Designing a minibinder against the UPF0250 protein J057_03875

Target sequence, from Gammaproteobacteria: MSEPQPPKIEFPCDYVIKVIGNAAPDFQEFVVEVVERHAPGITEADVTLNESRQGRFTSVQVKIVATGEPQLKALFEELKASGRVHMVL

Starting binder, 94 residues: GPYAPEVRRLKREIRSTFDQAMGVIARLSEEQKSRPPASAMWAESNSGVADRWIESMLAADDDEDADADDVALYRDIVDSLEQILADVRAILAS

The site lies largely on the target's strands, where hydrophobic Ile20, Phe57, Met87 and Leu89 are accompanied by Lys18, His86 and a polar stretch beginning at Asn50. A target helix adds Phe76 and Lys80. The binder meets this surface mainly with its second and third helices. All structures and effects described here are computed rather than measured, and real binding may differ.

What happens with S80F, which puts an aromatic ring in place of a small hydroxyl side chain on the binder's third helix?

Prediction: The mutant scores below the starting design. Ser80 hydrogen bonds to the target's Lys18 and rests against its Leu89. Phenylalanine touches both and also reaches target Val16 and Ile17, but it cannot form the hydrogen bond. The wider contact apparently does not make up for leaving the lysine without that polar partner.

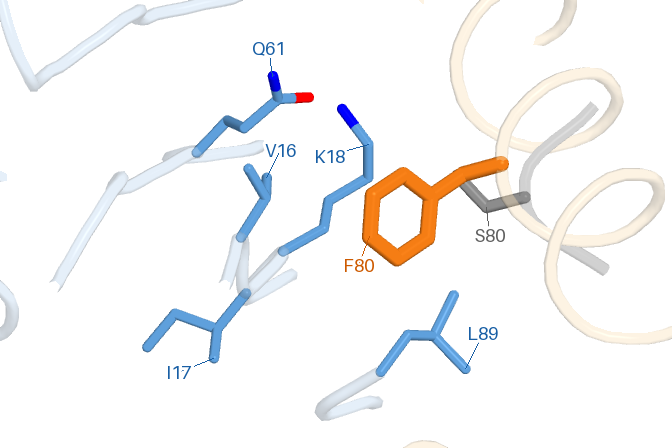
S80F is shown with the old side chain in gray, the new one in orange, and target Val16, Ile17, Lys18, Gln61 and Leu89 in blue. Here and below, any dashes link polar atoms that lie close in one sampled model; some don't hold up in repeat predictions, and the text doesn't count them.

How does L73F, from leucine to phenylalanine earlier in the same helix, affect the design?

Prediction: The effect is positive, and this mutant becomes the best design so far. Leu73 lies against the target's Asn50, Glu51, Ser52 and Phe57. Phenylalanine keeps these neighbors and extends to Thr58 and Ser59, although binder Tyr74 and Ile77 lose touch with target Phe57. A broad, flat ring probably covers these strands better than a branched chain.

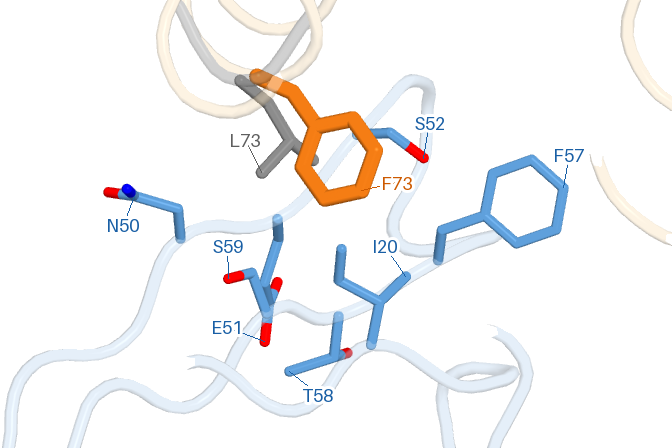
L73F is shown with target Asn50 to Ser52 and Phe57 to Ser59.

What if that ring gives way to serine, in F73S?

Prediction: This mutant scores far below the best design so far. Of the ring's target partners, serine retains only Phe57. Binder Asp62 and Asp70 pick up interactions with target Arg56, but these seem a poor exchange for leaving the strands uncovered.

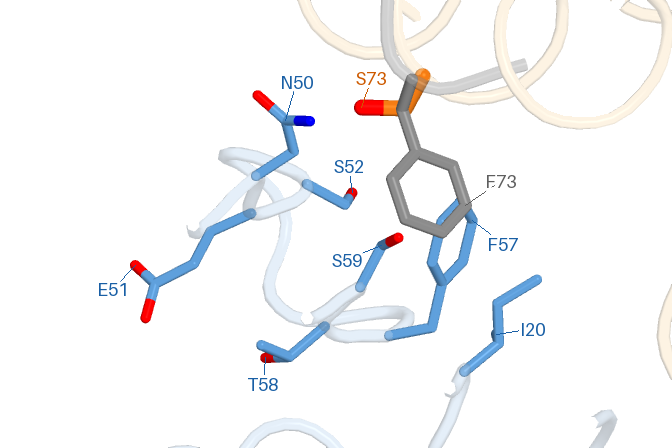
F73S appears beside target Asn50 to Ser52 and Phe57 to Ser59.

What does D76N, which swaps an acid for its amide on the third helix, do?

Prediction: The effect is negative. The binder's Asp76 forms a salt bridge with target Lys18, whereas asparagine offers a neutral hydrogen bond. Since the two side chains are nearly the same size, the charge is the likely difference.

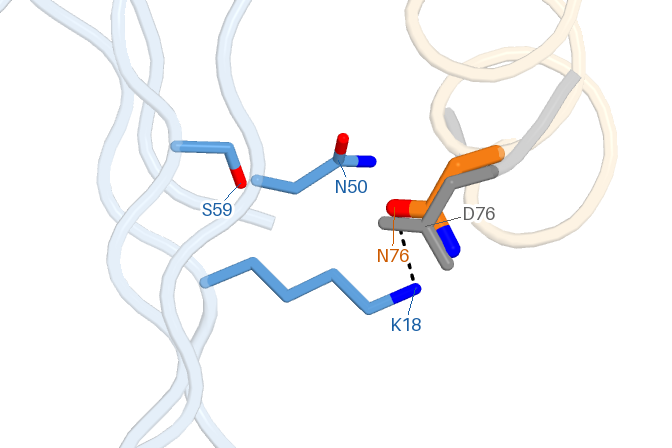
D76N is shown with target Lys18, Asn50 and Ser59.

How does the design respond to W53V on its second helix?

Prediction: The effect is strongly negative. Trp53 spans the target's Ile20, Phe57, His86 and Met87, while valine reaches only His86. Binder Met41 and Trp42 gain contacts as Pro36 loses its own. The large indole appears to fill a hydrophobic space that valine leaves mostly empty.

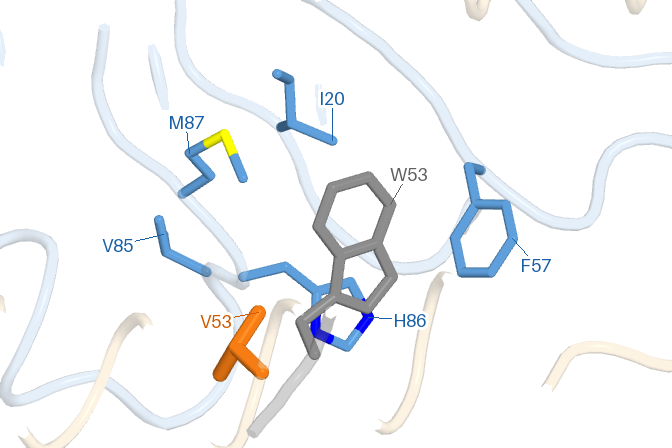
W53V is shown among target Ile20, Phe57, Val85, His86 and Met87.

And what about threonine at that position, W53T?

Prediction: It scores below the best design so far, though the drop is smaller than with valine. The binder shifts on the target, and threonine touches target His86 and Met87 while hydrogen bonding to the His86 backbone. That bond may soften the loss, but neither small residue reaches target Ile20 or Phe57 as tryptophan does.

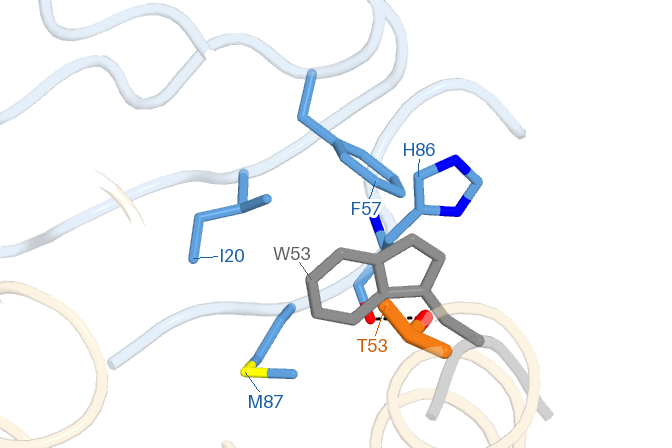
W53T appears with target Ile20, Phe57, His86 and Met87.

What follows from I77F, an aliphatic-to-aromatic substitution on the third helix?

Prediction: The mutant scores far below the best design so far. Ile77 sits against target Ile20 and Leu89, and phenylalanine adds Met87 to these. However, the binder's Phe73, one turn away, comes off target Thr58 and Ser59. The extra bulk may keep the helix from seating closely.

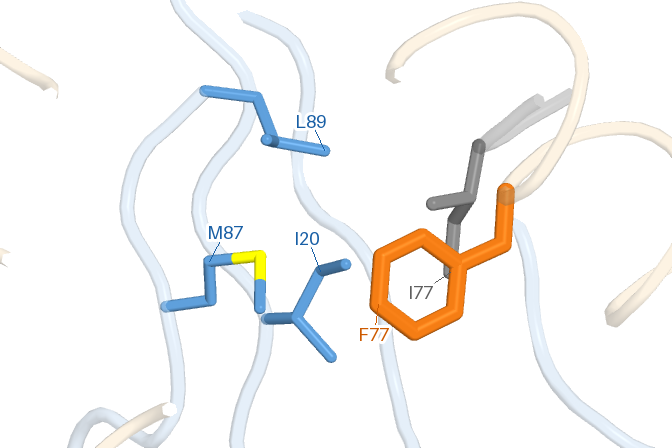
I77F is shown beside target Ile20, Met87 and Leu89.

What is the result of W42A, which trims a second-helix tryptophan to a methyl group?

Prediction: This mutant scores above the best design so far and replaces it, so W42A is carried forward with L73F. Trp42 has no consistent contact with the target, whereas alanine nestles against its Phe76, Val88 and Leu89. Binder Ala43 gains a backbone-to-backbone hydrogen bond with target Val88, and binder Ala38 and Ser45 meet target Tyr15 and Phe76, respectively, while the binder's Pro36 loses its contacts. Removing bulk seems to let this end of the helix settle onto the target.

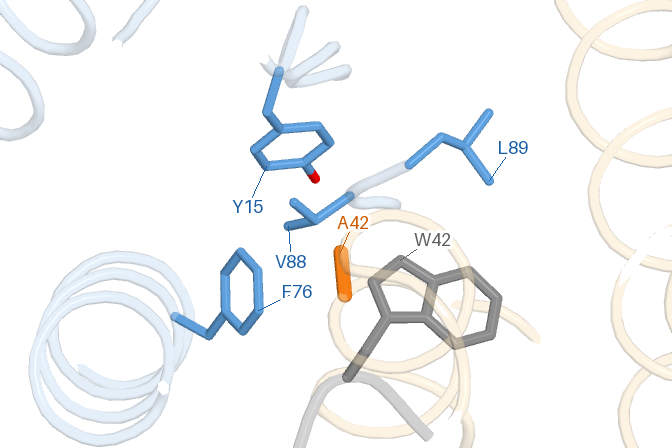
W42A is shown with target Tyr15, Phe76, Val88 and Leu89.

How does D69Q, a longer and uncharged side chain early in the third helix, compare?

Prediction: The effect is neutral, and the substitution is not kept. Asp69 only grazes target Glu51; glutamine lies against it and hydrogen bonds to its backbone. Such a bond may gain little over those that both groups can make with water.

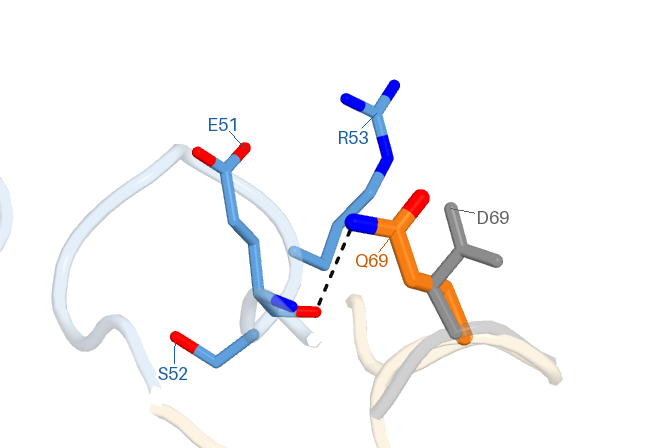
D69Q appears next to target Glu51, Ser52 and Arg53.

What happens when S39D adds a negative charge to the second helix?

Prediction: The mutant scores about level with the best design so far, which keeps Ser39. Serine and aspartate alike merely brush the target's Tyr15 and Leu89, so little seems to depend on this side chain. A new hydrogen bond from binder Asp76 to target Gln61 brings no evident benefit.

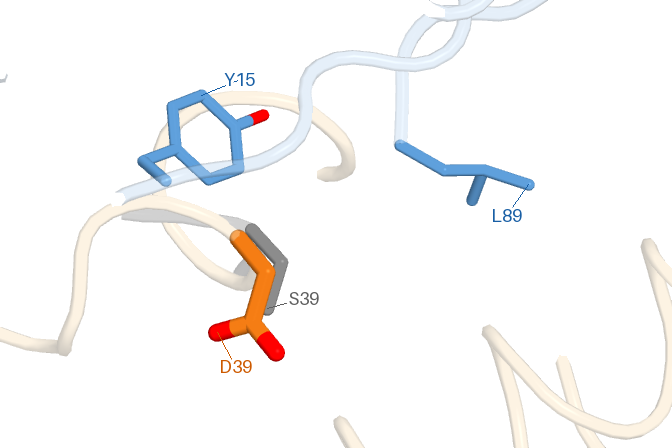
S39D is shown near target Tyr15 and Leu89.

What does N46P, a proline within the second helix, do?

Prediction: The effect is negative. Asn46 hydrogen bonds to the backbone of target His86 and touches Val88, while proline makes no lasting contact. The backbone bond between binder Ala50 and target His86 also disappears, although others form to target Tyr15 and Lys80. Proline lacks an amide hydrogen and may distort the helix where it meets the strand.

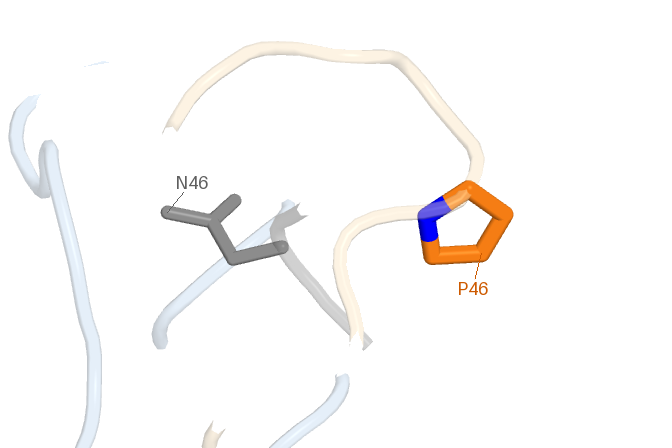
N46P is shown with the old binder laid onto the new pose and no target residue close enough to draw.

How does D62Y, in the loop between the second and third helices, fare?

Prediction: There is essentially no change, and Asp62 stays. Aspartate touches and hydrogen bonds to target Gln54. Tyrosine leans on target Gln54 and Gly55 without that bond, and binder Asp63 loses its own bond to Gln54. Added surface contact may roughly balance the polar losses.

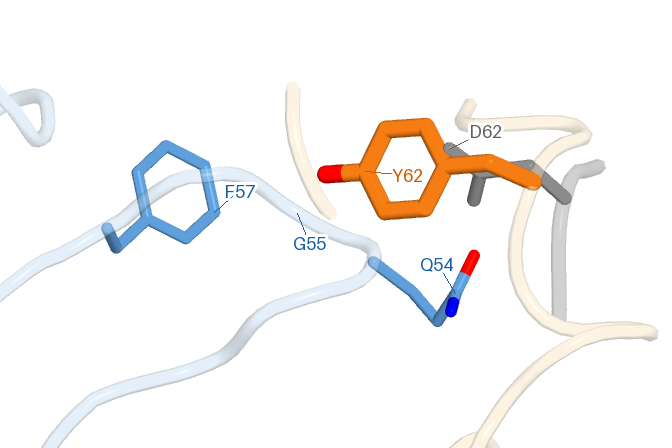
D62Y appears with target Gln54, Gly55 and Phe57.

What if glutamine takes the place of the third-helix ring, in F73Q?

Prediction: It scores on a par with the best design so far, so Phe73 remains. Glutamine gives up target Thr58 and Ser59 but still lies against Asn50, Glu51 and Phe57, and it hydrogen bonds to the backbone of Asn50 and Ser52. Nearby binder aspartates trade bonds to target Gln54 for bonds to Arg56. Unlike serine, glutamine seems long enough to cover the strands, with polar bonds standing in for some packing.

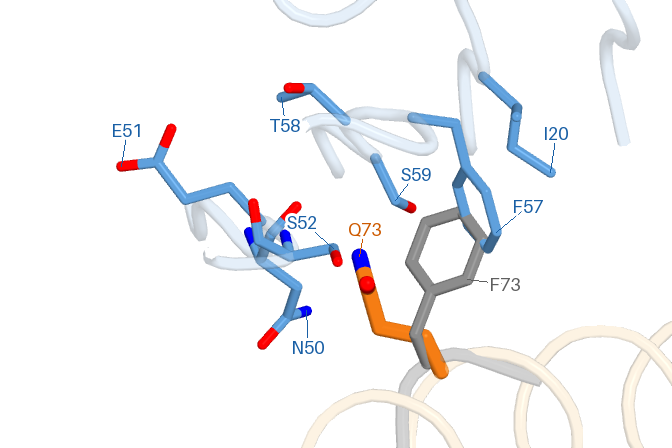
F73Q is shown against target Asn50 to Ser52 and Phe57 to Ser59.

What comes of R35Y, in the loop before the second helix?

Prediction: The effect is neutral, and Arg35 is retained. Arginine forms a salt bridge with target Glu69, whereas tyrosine only skims the target's Pro7, Ile9 and Glu69. This charge pair appears to matter less than the one at target Lys18, perhaps because a loop holds it less firmly.

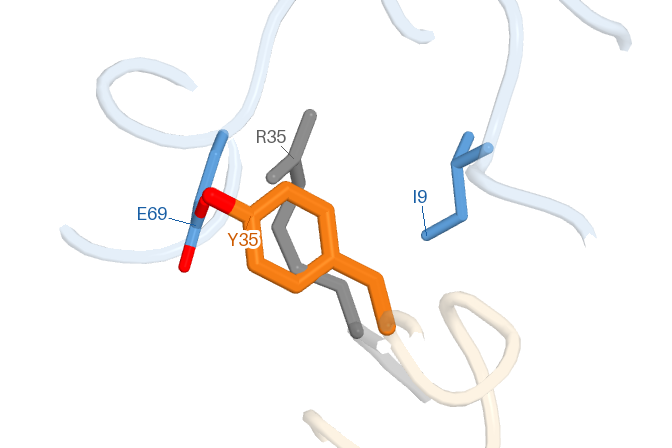
R35Y is shown near target Ile9 and Glu69.

How does F18I, on the binder's first helix, change things?

Prediction: The effect is negative and large. Phe18 presses against target Met87, which isoleucine hardly reaches. Binder Ala50 also leaves Met87, and the bonds from binder Ala43 and Asn46 to the backbone of target Val88 and His86 give way to other contacts. The ring probably both encloses the methionine and helps hold the second helix in position.

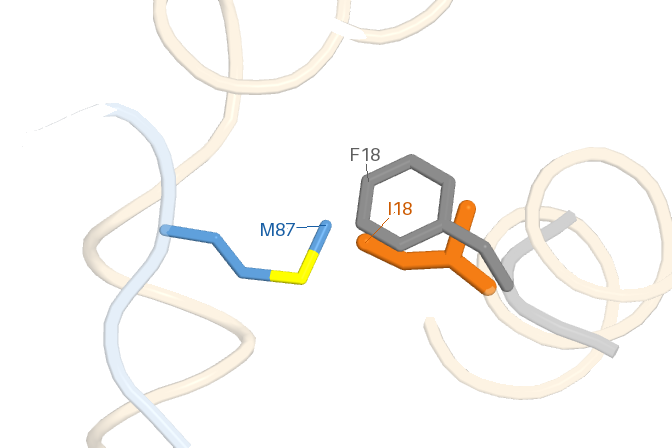
F18I appears beside target Met87.

What happens with A43R, which places a long, charged side chain on the second helix?

Prediction: The mutant scores far below the best design so far. Ala43 pairs its backbone with that of target Val88. Arginine instead hydrogen bonds to target Tyr15 and the Leu89 backbone, while binder Ala38, Met41 and Ala42 part from target Tyr15, Leu72 and Val88, respectively. Making room for arginine likely disturbs the close fit of the helix, despite new contacts with target Lys80.

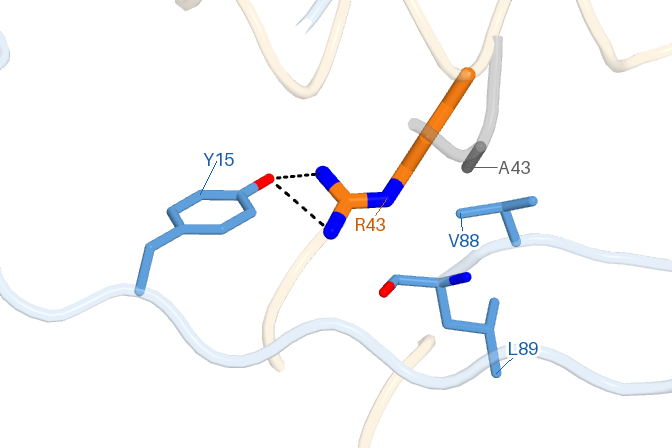
A43R is shown with target Tyr15, Val88 and Leu89.

The best design overall carries L73F and W42A. It scores far above the starting design, and its interface is predicted with confidence.

Final binder: GPYAPEVRRLKREIRSTFDQAMGVIARLSEEQKSRPPASAMAAESNSGVADRWIESMLAADDDEDADADDVAFYRDIVDSLEQILADVRAILAS

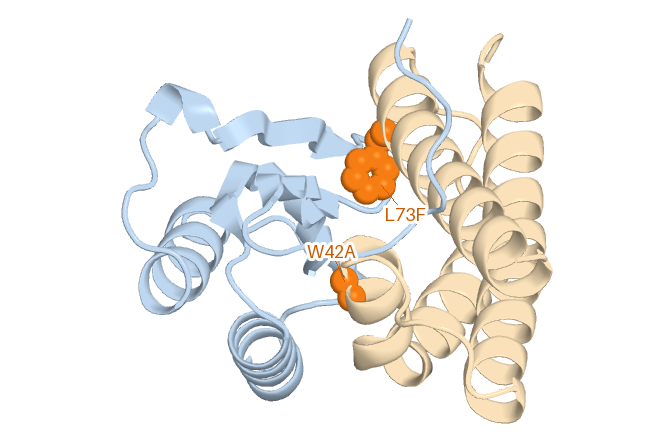
The final complex is shown with the target in pale blue, the binder in pale orange, and the side chains from L73F and W42A as orange spheres.

The predictions favor a binder that covers the target's hydrophobic strand residues with well-fitted side chains: Phe18 on target Met87, Trp53 across target Ile20, Phe57, His86 and Met87, and Ile77 on target Ile20. Binder position 73 needs reach across the strands, which phenylalanine or glutamine supplies. Opposite target Lys18, the preferred partners are the charged Asp76 and the small, hydrogen-bonding Ser80.

Along the target strand from His86 to Leu89, the predictions favor close approach, with alanine at binder positions 42 and 43 and Asn46 bonding to the target backbone. Binder positions 35, 39, 62 and 69 tolerate the substitutions tried. The changes to avoid are smaller side chains at 18 or 53, serine at 73, loss of charge at 76, proline at 46, and bulk at 42, 43, 77 or 80, even where the larger residue makes new contacts of its own.